# Ribonuclease HII and an antibody Fv: substitutions at a mixed greasy and polar surface

Ribonuclease HII cuts the RNA strand of RNA–DNA hybrids. The target here is a sequence of that enzyme from Eubacteriales, possibly a single domain. Its chosen site combines helix and strand surfaces rich in aliphatic and aromatic side chains, but tyrosine hydroxyls, acids and a lysine are interspersed among them. An antibody must cover the greasy area without stranding polar groups or placing like charges together.

Every structure and every binding outcome described here is a model's prediction, not a laboratory measurement.

Target sequence: MIKLSIFHMNAFLRAADSCTDAVYLVCRDGTKKNINKQYDIQQDLRKQHKENKNYLRLTLDTPNYDDYLKLVYFFISNC

Starting antibody, heavy and light variable domains: VH: EVQLQESGPGLVQPSQSLSITCTVSGFSPTIYLDHWVRQSPGKGLEWLGVIITDEFITYNAAFISRLSISKDNSKSQVFFKMNSLQTNDTAIYFCVRATLGTFNLDYWGQGTLVTVSA VL: DVLMTQTPLSLPVSLGDQASISCRSSQTVKDSKGNTQLEWYLQKPGQSPKLLIYKASNRASGVPDRFSGSGSGTDFTLKISRVEAADLGVYYCFQHYGTQLTFGGGTKLEIK

Backbone model:
């Protein structure tokens, strides 16, 4: 599981869409929602991000290790 | 010119803690994956964990309760600590460096032998 | 966790022989696009391991074409079509599909 502080939501969602397998958003009730190319969920995330002063802290689960590294690589490279 | 050098205690008694320092040199200033791997006659190579930053650390689940990895880029050092050693923790311990953009375990230290003996 | 089982543990050969090394995973290491997250490493005596094959079948840069990898899902094979002295050492398969990275137990390629 990864916890990320998201300041640039569109860049994050592009990184999530570049992943091979599911990228799960872990909800507070413990349920998981794939966000990889799930545009309805992504629109909700953009709305929540904007309403929270362009900041969200997300908990993610990436079953694929290469996808984990893609998210880390993209996130660090775009800081 | 690229070097990794492990420095460890050699001999440790059961139930004690192990601390190993990996000193790196000759690398360009970029982001690296720093793995720890051990090699024993009974199990061969065993992956123990990886650190990218203080925020991105993954441990082998069998070791997570007694293992801690950290690093200090200002000193070019990676740190490994394992608690509650037993005799079956006797192994050669390696630090292994990879670039963030690849999955290759490209740069290995020489290894340091840690013997756990009563 | 993914258990990686290599056979044989020791493989005696004569130079020029074909050699075949097997690796089996307890779970699939293939992603949803069909990429197999399995690598082969060679550790020569006194040296660190070096990458030979990635994604089960792709040779790393500089690796001779006498090395070939095959397989999918859970069963993988590394073949050496004509063994040279430089090929002797211990071969490890390595998987990195999930968050738990695991090596096989190793196969020692040695002279009869």
């Amino acid at each position: 599981m990864i916890k990320l502080s998201i300041f640039h939501m569109n860049a994050f969602l592009r990184a999530a869409d570049s992943c091979t397998d599911a990228v799960y958003l872990v909800c507070r009730d413990g349920t998981k929602k794939n966000i990889n190319k799930q545009y309805d969920i992504q629109q909700d995330l953009r709305k929540q991000h904007k309403e929270n002063k362009n900041y969200l802290r997300l908990t993610l689960d990436t079953p694929n290790y290469d996808d984990y590294l893609k998210l880390v690589y993209f996130f660090i490279s775009n800081c | 010119e690229v070097q990794l050098q492990e420095s460890g205690p050699g001999l440790v008694q059961p139930s004690q803690s192990l601390s190993i320092t990996c000193t790196v040199s000759g690398f360009s200033p970029t982001i690296y994956l720093d793995h720890w791997v051990r090699q024993s006659p009974g199990k061969g190579l065993e992956w123990l964990g990886v650190i990218i930053t203080d925020e991105f650390i993954t441990y082998n689940a069998a070791f997570i309760s007694r293992l801690s990895i950290s690093k200090d880029n200002s000193k070019s050092q990676v740190f490994f600590k394992m608690n509650s050693l037993q005799t079956n923790d006797t192994a050669i311990y390696f630090c292994v460096r990879a670039t963030l953009g690849t999955f290759n375990l490209d740069y290995w230290g020489q290894g340091t032998l840690v013997t756990v003996s009563a | 966790d993914v258990l990686m089982t290599q056979t044989p543990l020791s493989l005696p050969v004569s130079l020029g022989d074909q050699a075949s090394i097997s690796c089996r995973s307890s779970q699939t290491v293939k992603d949803s696009k069909g990429n197999t997250q399995l690598e082969w490493y060679l550790q020569k005596p006194g040296q660190s391991p070096k990458l030979l094959i990635y994604k089960a079948s792709n040779r790393a840069s500089g690796v001779p074409d006498r090395f070939s990898g095959s397989g999918s899902g859970t069963d993988f094979t590394l073949k050496i079509s004509r063994v040279e002295a430089a090929d002797l050492g211990v071969y490890y398969c390595f998987q990195h599909y999930g968050t738990q990275l695991t090596f096989g137990g190793g196969t020692k390629l040695e002279i009869k």

Residues are numbered sequentially along each chain, not by an antibody scheme. At the start, heavy-chain Phe56 in CDR-H2 lies against target Ile2, Leu4, Val72 and Phe75. Heavy Ile52, also in CDR-H2, touches Val72, and heavy Phe103 in CDR-H3 touches Asp66 and Leu69. The light chain reaches target Thr20, Asp21, Asn64, Tyr65 and Asp66.

## Light Leu101→Gln

This substitution in CDR-L3 is predicted to be beneficial, and it is carried forward. In the parent sequence, Leu101 rests against target Tyr65; Gln101 makes only marginal contact with it. The contacts therefore don't explain the gain, although they suggest that this greasy contact is dispensable.

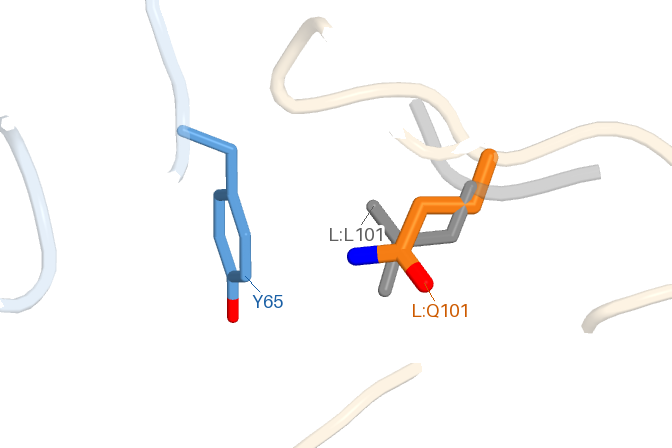
Close-up of light Leu101→Gln beside target Tyr65, with the old side chain in gray, the new one in orange and the target residue in blue. Each close-up shows one of several predicted models, with close polar atoms joined by dashes; the text follows the consensus of the predictions, so the two can differ.

## Heavy Thr58→Ser with light Gln37→Ile

Together these substitutions are predicted to be strongly deleterious, so the parent sequence stays. Heavy Thr58, in CDR-H2, sits at the margin of target Tyr65 and Tyr68, while light Gln37, in CDR-L1, hydrogen-bonds to target Asp66. The model cannot place the variant reliably. Isoleucine cannot replace that side-chain hydrogen bond, which may contribute, but the pair doesn't show which change does the harm.

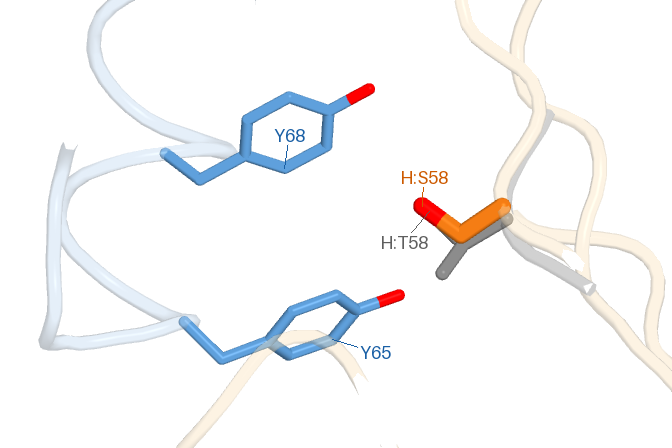
Close-up of heavy Thr58→Ser near target Tyr65 and Tyr68.

## Light Gln37→Glu with light Tyr97→Thr

This pair is predicted to be beneficial, and both substitutions enter the parent sequence. Glu37 gives up the hydrogen bond to target Asp66 and lies against Tyr65 instead. In CDR-L3, Thr97 loses Tyr97's hydrogen bond to Asp21 and its contacts with Pro63 and Asn64, but keeps the backbone pairing with Tyr65.

The pose shifts. Heavy Glu55 now pairs backbone to backbone with target Ser5 and also touches Phe75, while heavy Ile31, Leu33 and Ile52 lose contacts with Tyr73 or Leu69. The new CDR-H2 contacts may outweigh those losses, but neither substitution can be credited alone.

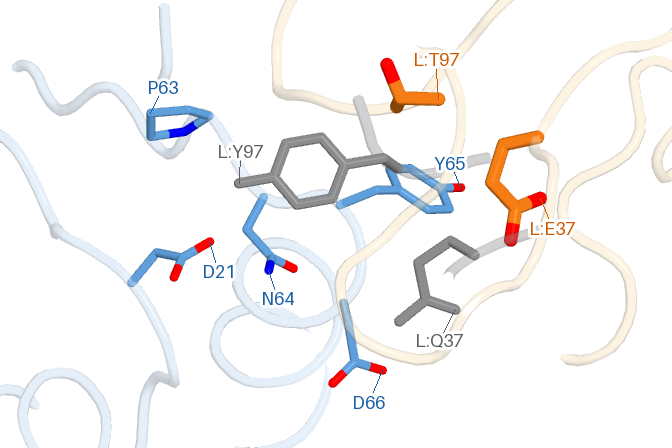
Close-up of light Tyr97→Thr and Gln37→Glu near target Asp21, Pro63, Asn64, Tyr65 and Asp66.

## Heavy Ile52→Tyr

Predicted affinity falls sharply with this variant, and it is dropped. In the parent sequence, Ile52 lies against target Val72 and Ile76, two aliphatic side chains. No trustworthy placement emerges for Tyr52. The larger, partly polar tyrosine probably suits this greasy spot poorly.

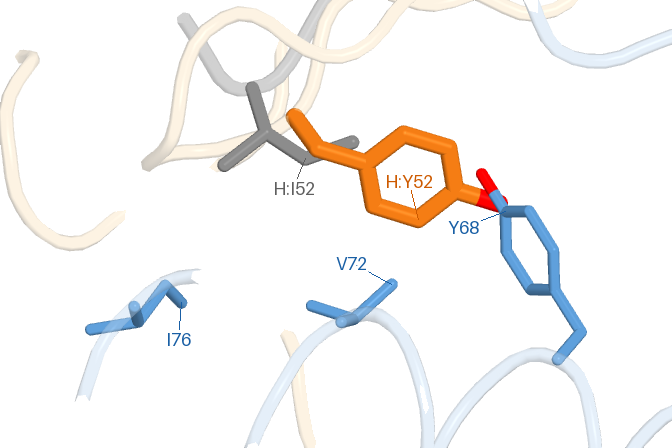
Heavy Ile52→Tyr near target Tyr68, Val72 and Ile76, with the variant laid onto the earlier design's pose.

## Light Glu37→Ile

On its own, this substitution is predicted to be beneficial, and Ile37 joins the parent sequence. Both side chains touch target Tyr65, but isoleucine does so without a charge, which probably suits the aromatic neighbor better.

Elsewhere, heavy Ile52 gains Phe75 and heavy Glu55 adds a side-chain hydrogen bond to Ser5, while heavy Ala61 loses its contact with Met1.

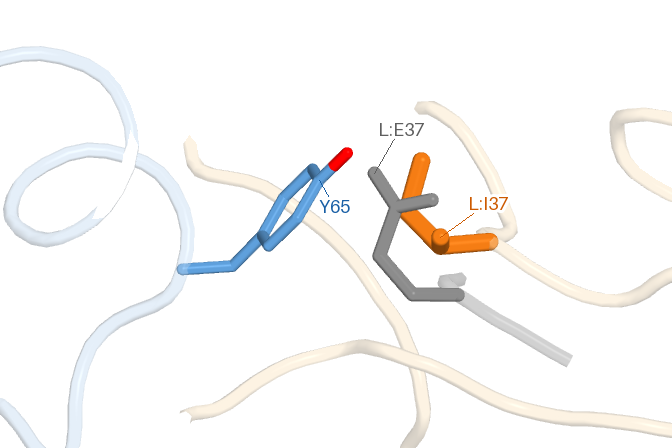
Close-up of light Glu37→Ile against target Tyr65.

## Heavy Phe56→Tyr

Adding a single hydroxyl here is predicted to be strongly deleterious, and the parent sequence is kept. Phe56 touches target Ile2, Leu4, Tyr68, Leu71, Val72 and Phe75. Tyr56 retains all of these except Tyr68, which heavy Thr58 also stops touching. The likely cost is a polar group placed among mostly hydrophobic neighbors.

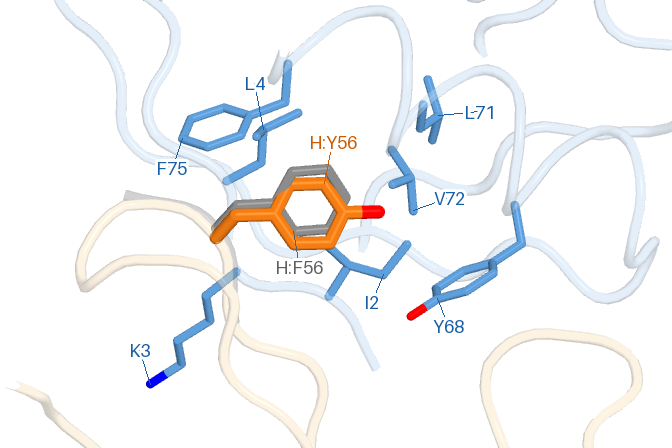
Close-up of heavy Phe56→Tyr among target Ile2, Lys3, Leu4, Tyr68, Leu71, Val72 and Phe75.

## Heavy Ile52→Met with heavy Tyr59→Phe

This pair is predicted to be neutral and is not carried forward. Met52 still touches target Val72, exchanging Phe75 for Tyr68 and Ile76. Phe59, also in CDR-H2, keeps the backbone hydrogen bonding with Met1 and the contact with Lys3 that Tyr59 makes.

Heavy Leu100 gains Tyr73, but heavy Thr53 loses Phe75, and hydrogen bonds from heavy Asp54 to target Arg57 and from heavy Glu55 to Ser5 disappear. The similar greasy character of the new side chains may explain the tolerance, though opposing effects within the pair could also cancel.

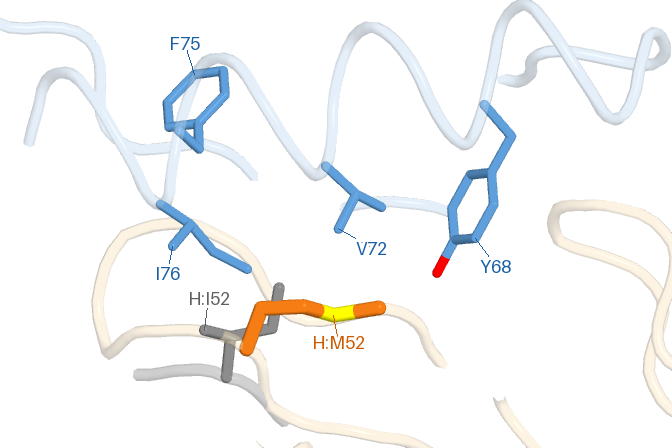
Close-up of heavy Ile52→Met near target Tyr68, Val72, Phe75 and Ile76.

## Heavy Thr53→Ala with light Gly98→Gln

Predicted binding is weaker for this variant, though not drastically so, and the parent sequence stands. Heavy Thr53, in CDR-H2, touches target Phe75; the smaller Ala53 hardly reaches it. Light Gly98, in CDR-L3, has only slight contact with the target, and Gln98 adds nothing firm.

The pose also shifts, moving heavy Glu55's backbone pairing from Ser5 to Lys3. The lost Phe75 contact may matter, but the two substitutions cannot be separated.

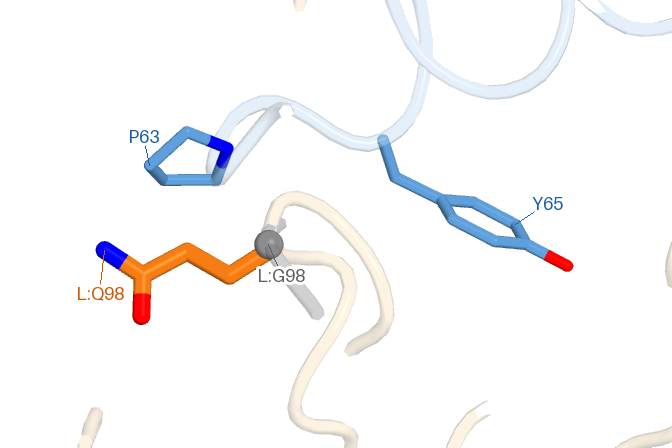
Light Gly98→Gln near target Pro63 and Tyr65, with the old binder laid onto the new pose.

## Heavy Phe56→Arg with heavy Leu100→Tyr

The combination is predicted to be strongly deleterious and is not kept. Phe56 has its broad hydrophobic contact, and Leu100, in CDR-H3, touches target Ile76. Neither replacement can be positioned with confidence. A positive charge among greasy residues is a plausible cause, although the change at Leu100 may contribute.

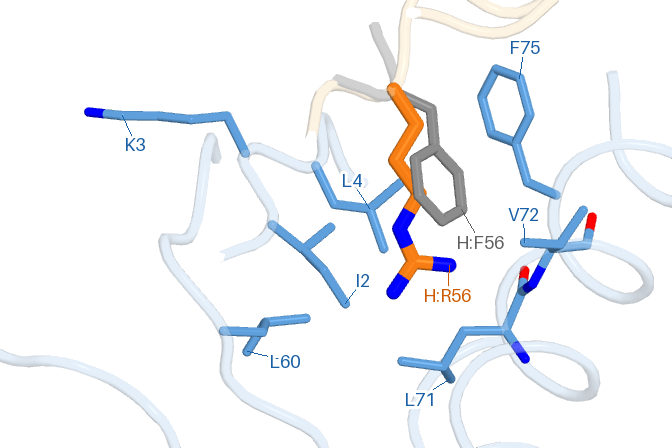
Heavy Phe56→Arg near target Ile2, Lys3, Leu4, Leu60, Leu71, Val72 and Phe75, with the variant laid onto the earlier design's pose.

## Heavy Glu55→Ala with light Thr97→Tyr

Predicted affinity drops steeply here, leaving the parent sequence unchanged. Glu55 pairs with target Ser5 through both backbone and side chain, and touches Phe7 and Phe75. In the variant's different pose, Ala55 has no lasting contact with the target.

Tyr97, meanwhile, hydrogen-bonds to Asp21 and touches Pro63 and Asn64, while keeping the backbone pairing with Tyr65. Those light-chain contacts evidently don't compensate in the model, but the pair leaves the cause unresolved.

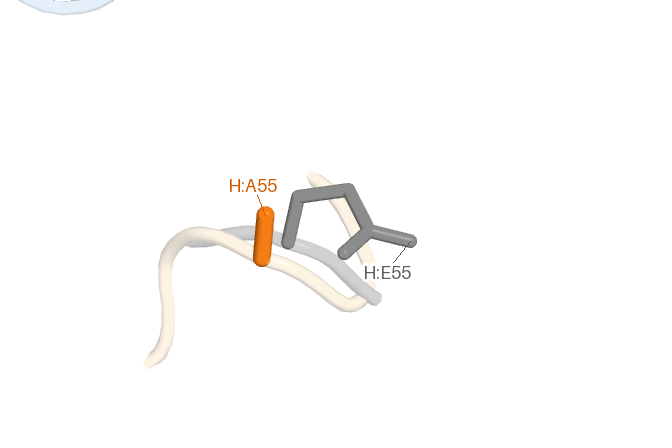
Heavy Glu55→Ala with the old binder laid onto the new pose, where no target residue is close enough to be drawn.

## Heavy Phe56→Gln

This single substitution is predicted to be strongly deleterious, and Phe56 remains. The parent side chain spans target Ile2, Leu4, Tyr68, Leu71, Val72 and Phe75, whereas Gln56 has no dependable placement. Glutamine is polar and lacks an aromatic ring, so it is probably a poor substitute in this setting.

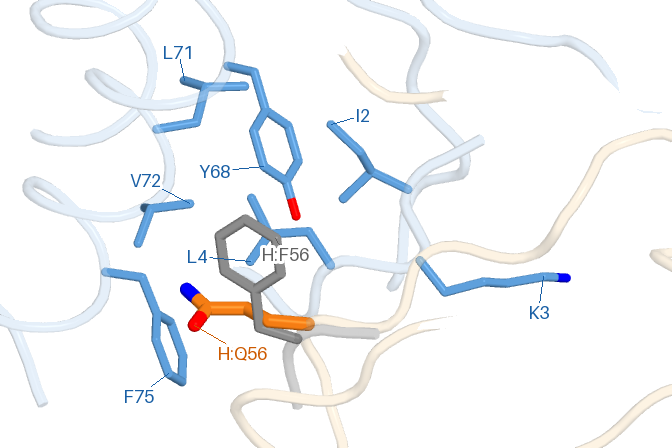
Heavy Phe56→Gln near target Ile2, Lys3, Leu4, Tyr68, Leu71, Val72 and Phe75, with the variant laid onto the earlier design's pose.

## Heavy Glu55→Ile with light Thr97→Tyr

Predicted binding is far weaker with this pair, which is set aside. Ile55 keeps target Phe75 but loses Ser5 and Phe7, including both hydrogen-bonding interactions with Ser5. Tyr97 again gains Asp21, Pro63 and Asn64.

As the pose shifts, heavy Ile31 regains Tyr73, and heavy Leu33 and Ile52 regain Leu69, all contacts that went missing when Thr97 first appeared. Losing the Ser5 pairing may be costly, but Ile55 and Tyr97 cannot be judged separately.

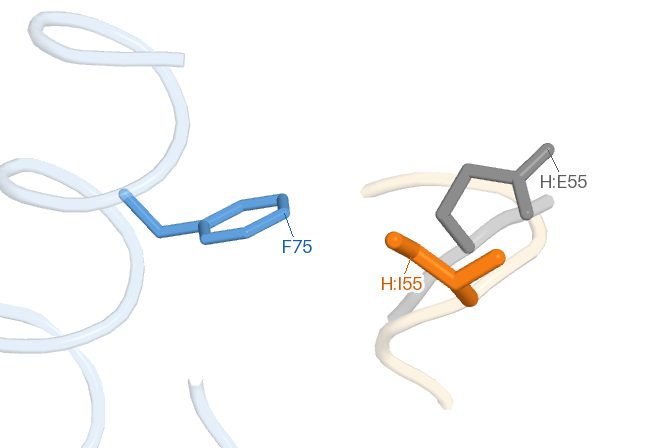
Heavy Glu55→Ile near target Phe75, with the old binder laid onto the new pose.

## Light Ile37→His

Swapping isoleucine for histidine is predicted to be neutral, so Ile37 is retained. Both side chains lie against target Tyr65, and no other contact changes. Histidine's aromatic ring probably provides a comparable partner for the tyrosine.

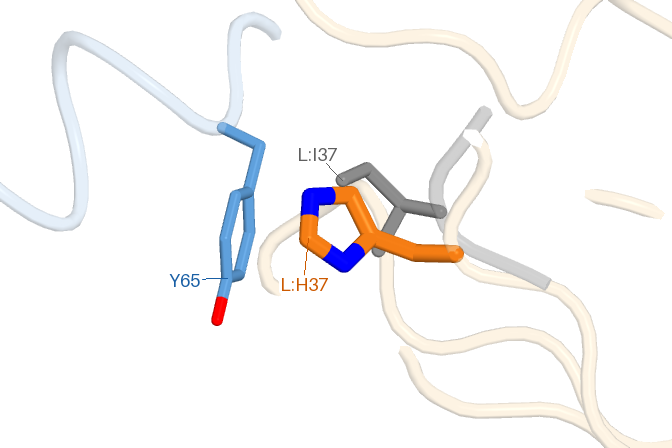
Close-up of light Ile37→His against target Tyr65.

## Heavy Phe56→Pro with light Asp31→Leu

The two together are predicted to be strongly deleterious, and neither is adopted. Light Asp31, in CDR-L1, sits close to target Asp66, so replacing it removes a pair of like charges. Even so, the model finds no reliable placement. Proline's smaller, non-aromatic side chain probably cannot fill Phe56's role, though the contribution of Leu31 remains unknown.

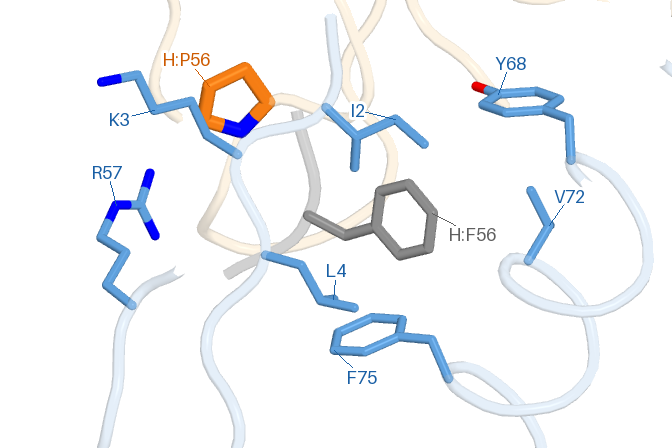
Heavy Phe56→Pro near target Ile2, Lys3, Leu4, Arg57, Tyr68, Val72 and Phe75, with the variant laid onto the earlier design's pose.

## Heavy Ile57→Lys with light Ile37→Val

Predicted affinity falls heavily for this pair, and the parent sequence persists. Heavy Ile57, in CDR-H2, pairs through its backbone with target Lys3; light Ile37 touches Tyr65. Neither replacement is placed confidently. Lys57 brings a positive charge toward Lys3, so repulsion may contribute, but Val37 changes at the same time.

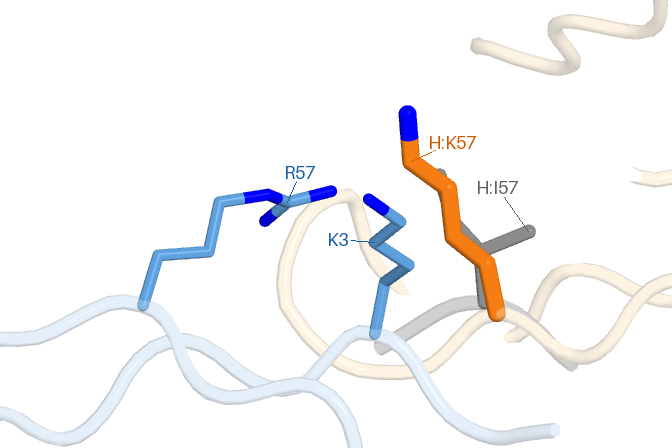
Heavy Ile57→Lys near target Lys3 and Arg57, with the variant laid onto the earlier design's pose.

## Heavy Thr58→Ile

Alone, this substitution is predicted to be strongly deleterious, and Thr58 stays. In the parent sequence, Thr58 both touches and hydrogen-bonds to target Tyr68. Ile58 keeps the contact and adds Ile2, but its side chain cannot hydrogen-bond, a likely reason for the loss. Heavy Ile52 also loses Phe75, and heavy Phe56 loses Tyr68.

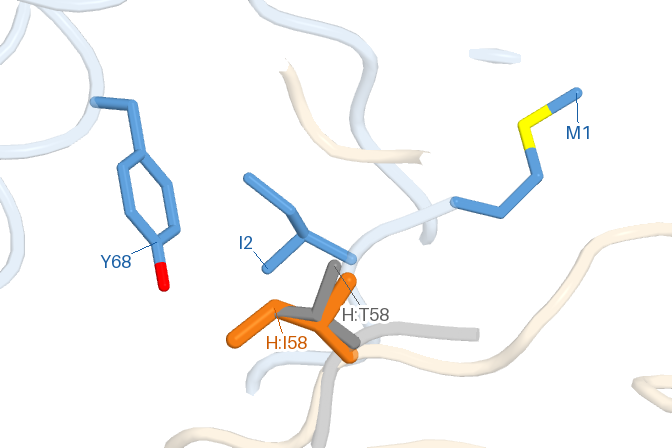
Close-up of heavy Thr58→Ile near target Met1, Ile2 and Tyr68.

## Heavy Tyr59→Arg

This substitution is predicted to be strongly deleterious and is rejected. Tyr59 pairs through its backbone with target Met1, and it touches Lys3. Arg59 has no secure placement in the model. Bringing a second positive charge near Lys3 is the probable problem.

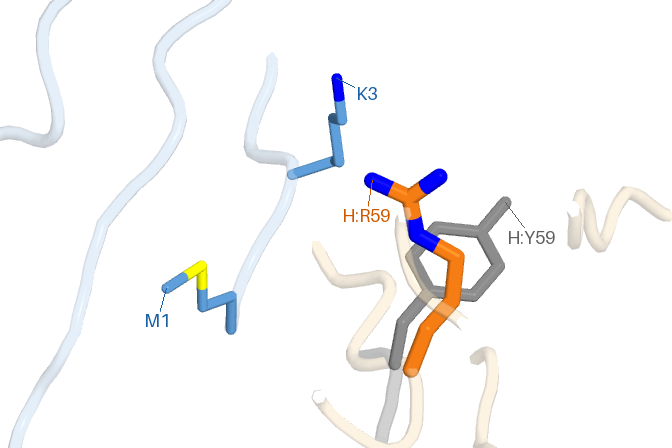
Heavy Tyr59→Arg near target Met1 and Lys3, with the variant laid onto the earlier design's pose.

## Heavy Glu55→Ala with light Gly98→Ala

This pair is predicted to be beneficial, and both substitutions are carried forward. Ala55 keeps the backbone pairing with target Ser5 and the contact with Phe75, but gives up the side-chain hydrogen bond to Ser5 and the contact with Phe7. Ala98 only grazes Tyr65.

Heavy Ile52 exchanges Phe75 for Ile76, and heavy Leu100 gains Tyr73; heavy Thr53 loses Phe75, and heavy Asp54 loses its hydrogen bond to Arg57. This mixed balance doesn't clearly explain the gain, nor does it show which alanine matters.

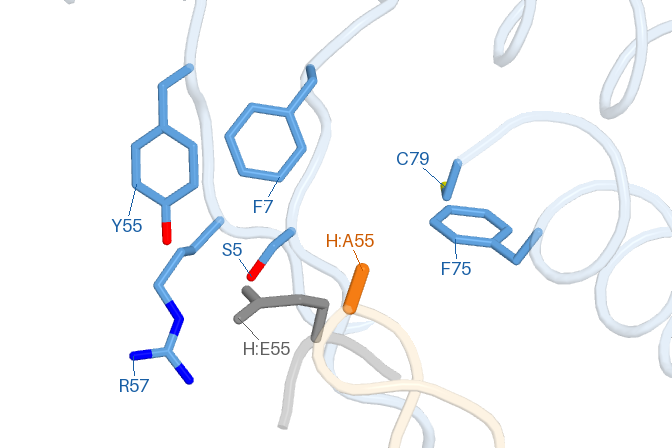
Close-up of heavy Glu55→Ala near target Ser5, Phe7, Tyr55, Arg57, Phe75 and Cys79.

## The final design

The last variant is the overall best, and its predicted binding is far stronger than the starting design's. It carries heavy Glu55→Ala and light Gln37→Ile, Tyr97→Thr, Gly98→Ala and Leu101→Gln.

Final antibody, heavy and light variable domains: VH: EVQLQESGPGLVQPSQSLSITCTVSGFSPTIYLDHWVRQSPGKGLEWLGVIITDAFITYNAAFISRLSISKDNSKSQVFFKMNSLQTNDTAIYFCVRATLGTFNLDYWGQGTLVTVSA VL: DVLMTQTPLSLPVSLGDQASISCRSSQTVKDSKGNTILEWYLQKPGQSPKLLIYKASNRASGVPDRFSGSGSGTDFTLKISRVEAADLGVYYCFQHTATQQTFGGGTKLEIK

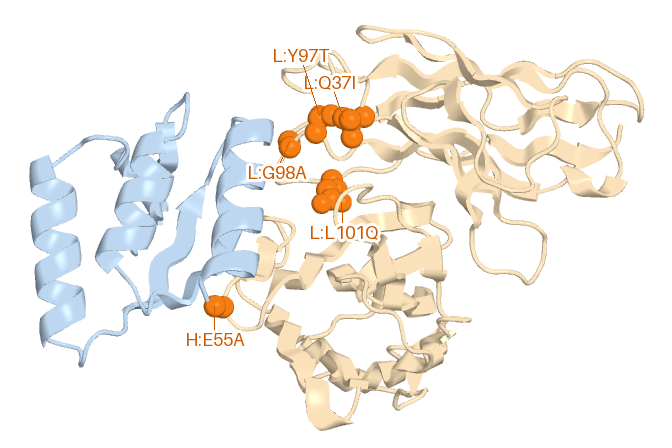
The whole final complex, with the target in pale blue, the binder in pale orange and the side chains that differ from the start as orange spheres.

## What this target wants from a binder

The predictions favor a binder that anchors itself through heavy CDR-H2. Position 56 there calls for phenylalanine, set among target Ile2, Leu4, Tyr68, Leu71, Val72 and Phe75. Tyrosine and glutamine each fail on their own, and arginine and proline fail in pairs, so polarity, charge and loss of the aromatic ring are all best avoided.

Nearby, heavy position 52 favors a flexible or branched aliphatic side chain against Val72 and Ile76: tyrosine fails, while methionine is tolerated alongside Phe59. Heavy Thr58 appears valuable for combining contact with a hydrogen bond to Tyr68. Isoleucine fails there alone; serine remains unresolved because it was paired.

Near target Lys3, added positive charge looks unwise. Arginine at heavy position 59 fails alone, and lysine at 57 fails in a pair. At heavy position 55, the backbone pairing with Ser5 seems more important than the glutamate side chain, since alanine succeeds when that pairing survives. Its failure alongside light Tyr97 shows that the setting matters.

The light chain appears to play a supporting role. Position 37 favors isoleucine over glutamate against Tyr65, with histidine equivalent. Threonine at 97 accompanies the better pose, and tyrosine there appears in two poor variants, but never in isolation. Glutamine at 101 beats leucine for reasons the contacts don't reveal, while the value of alanine at 98 remains unproven.

Overall, the predictions favor a greasy, aromatic center, a well-placed hydrogen bond to Tyr68 and preserved backbone pairing along the target's first strand. They also caution against counting contacts alone: several beneficial substitutions give some up.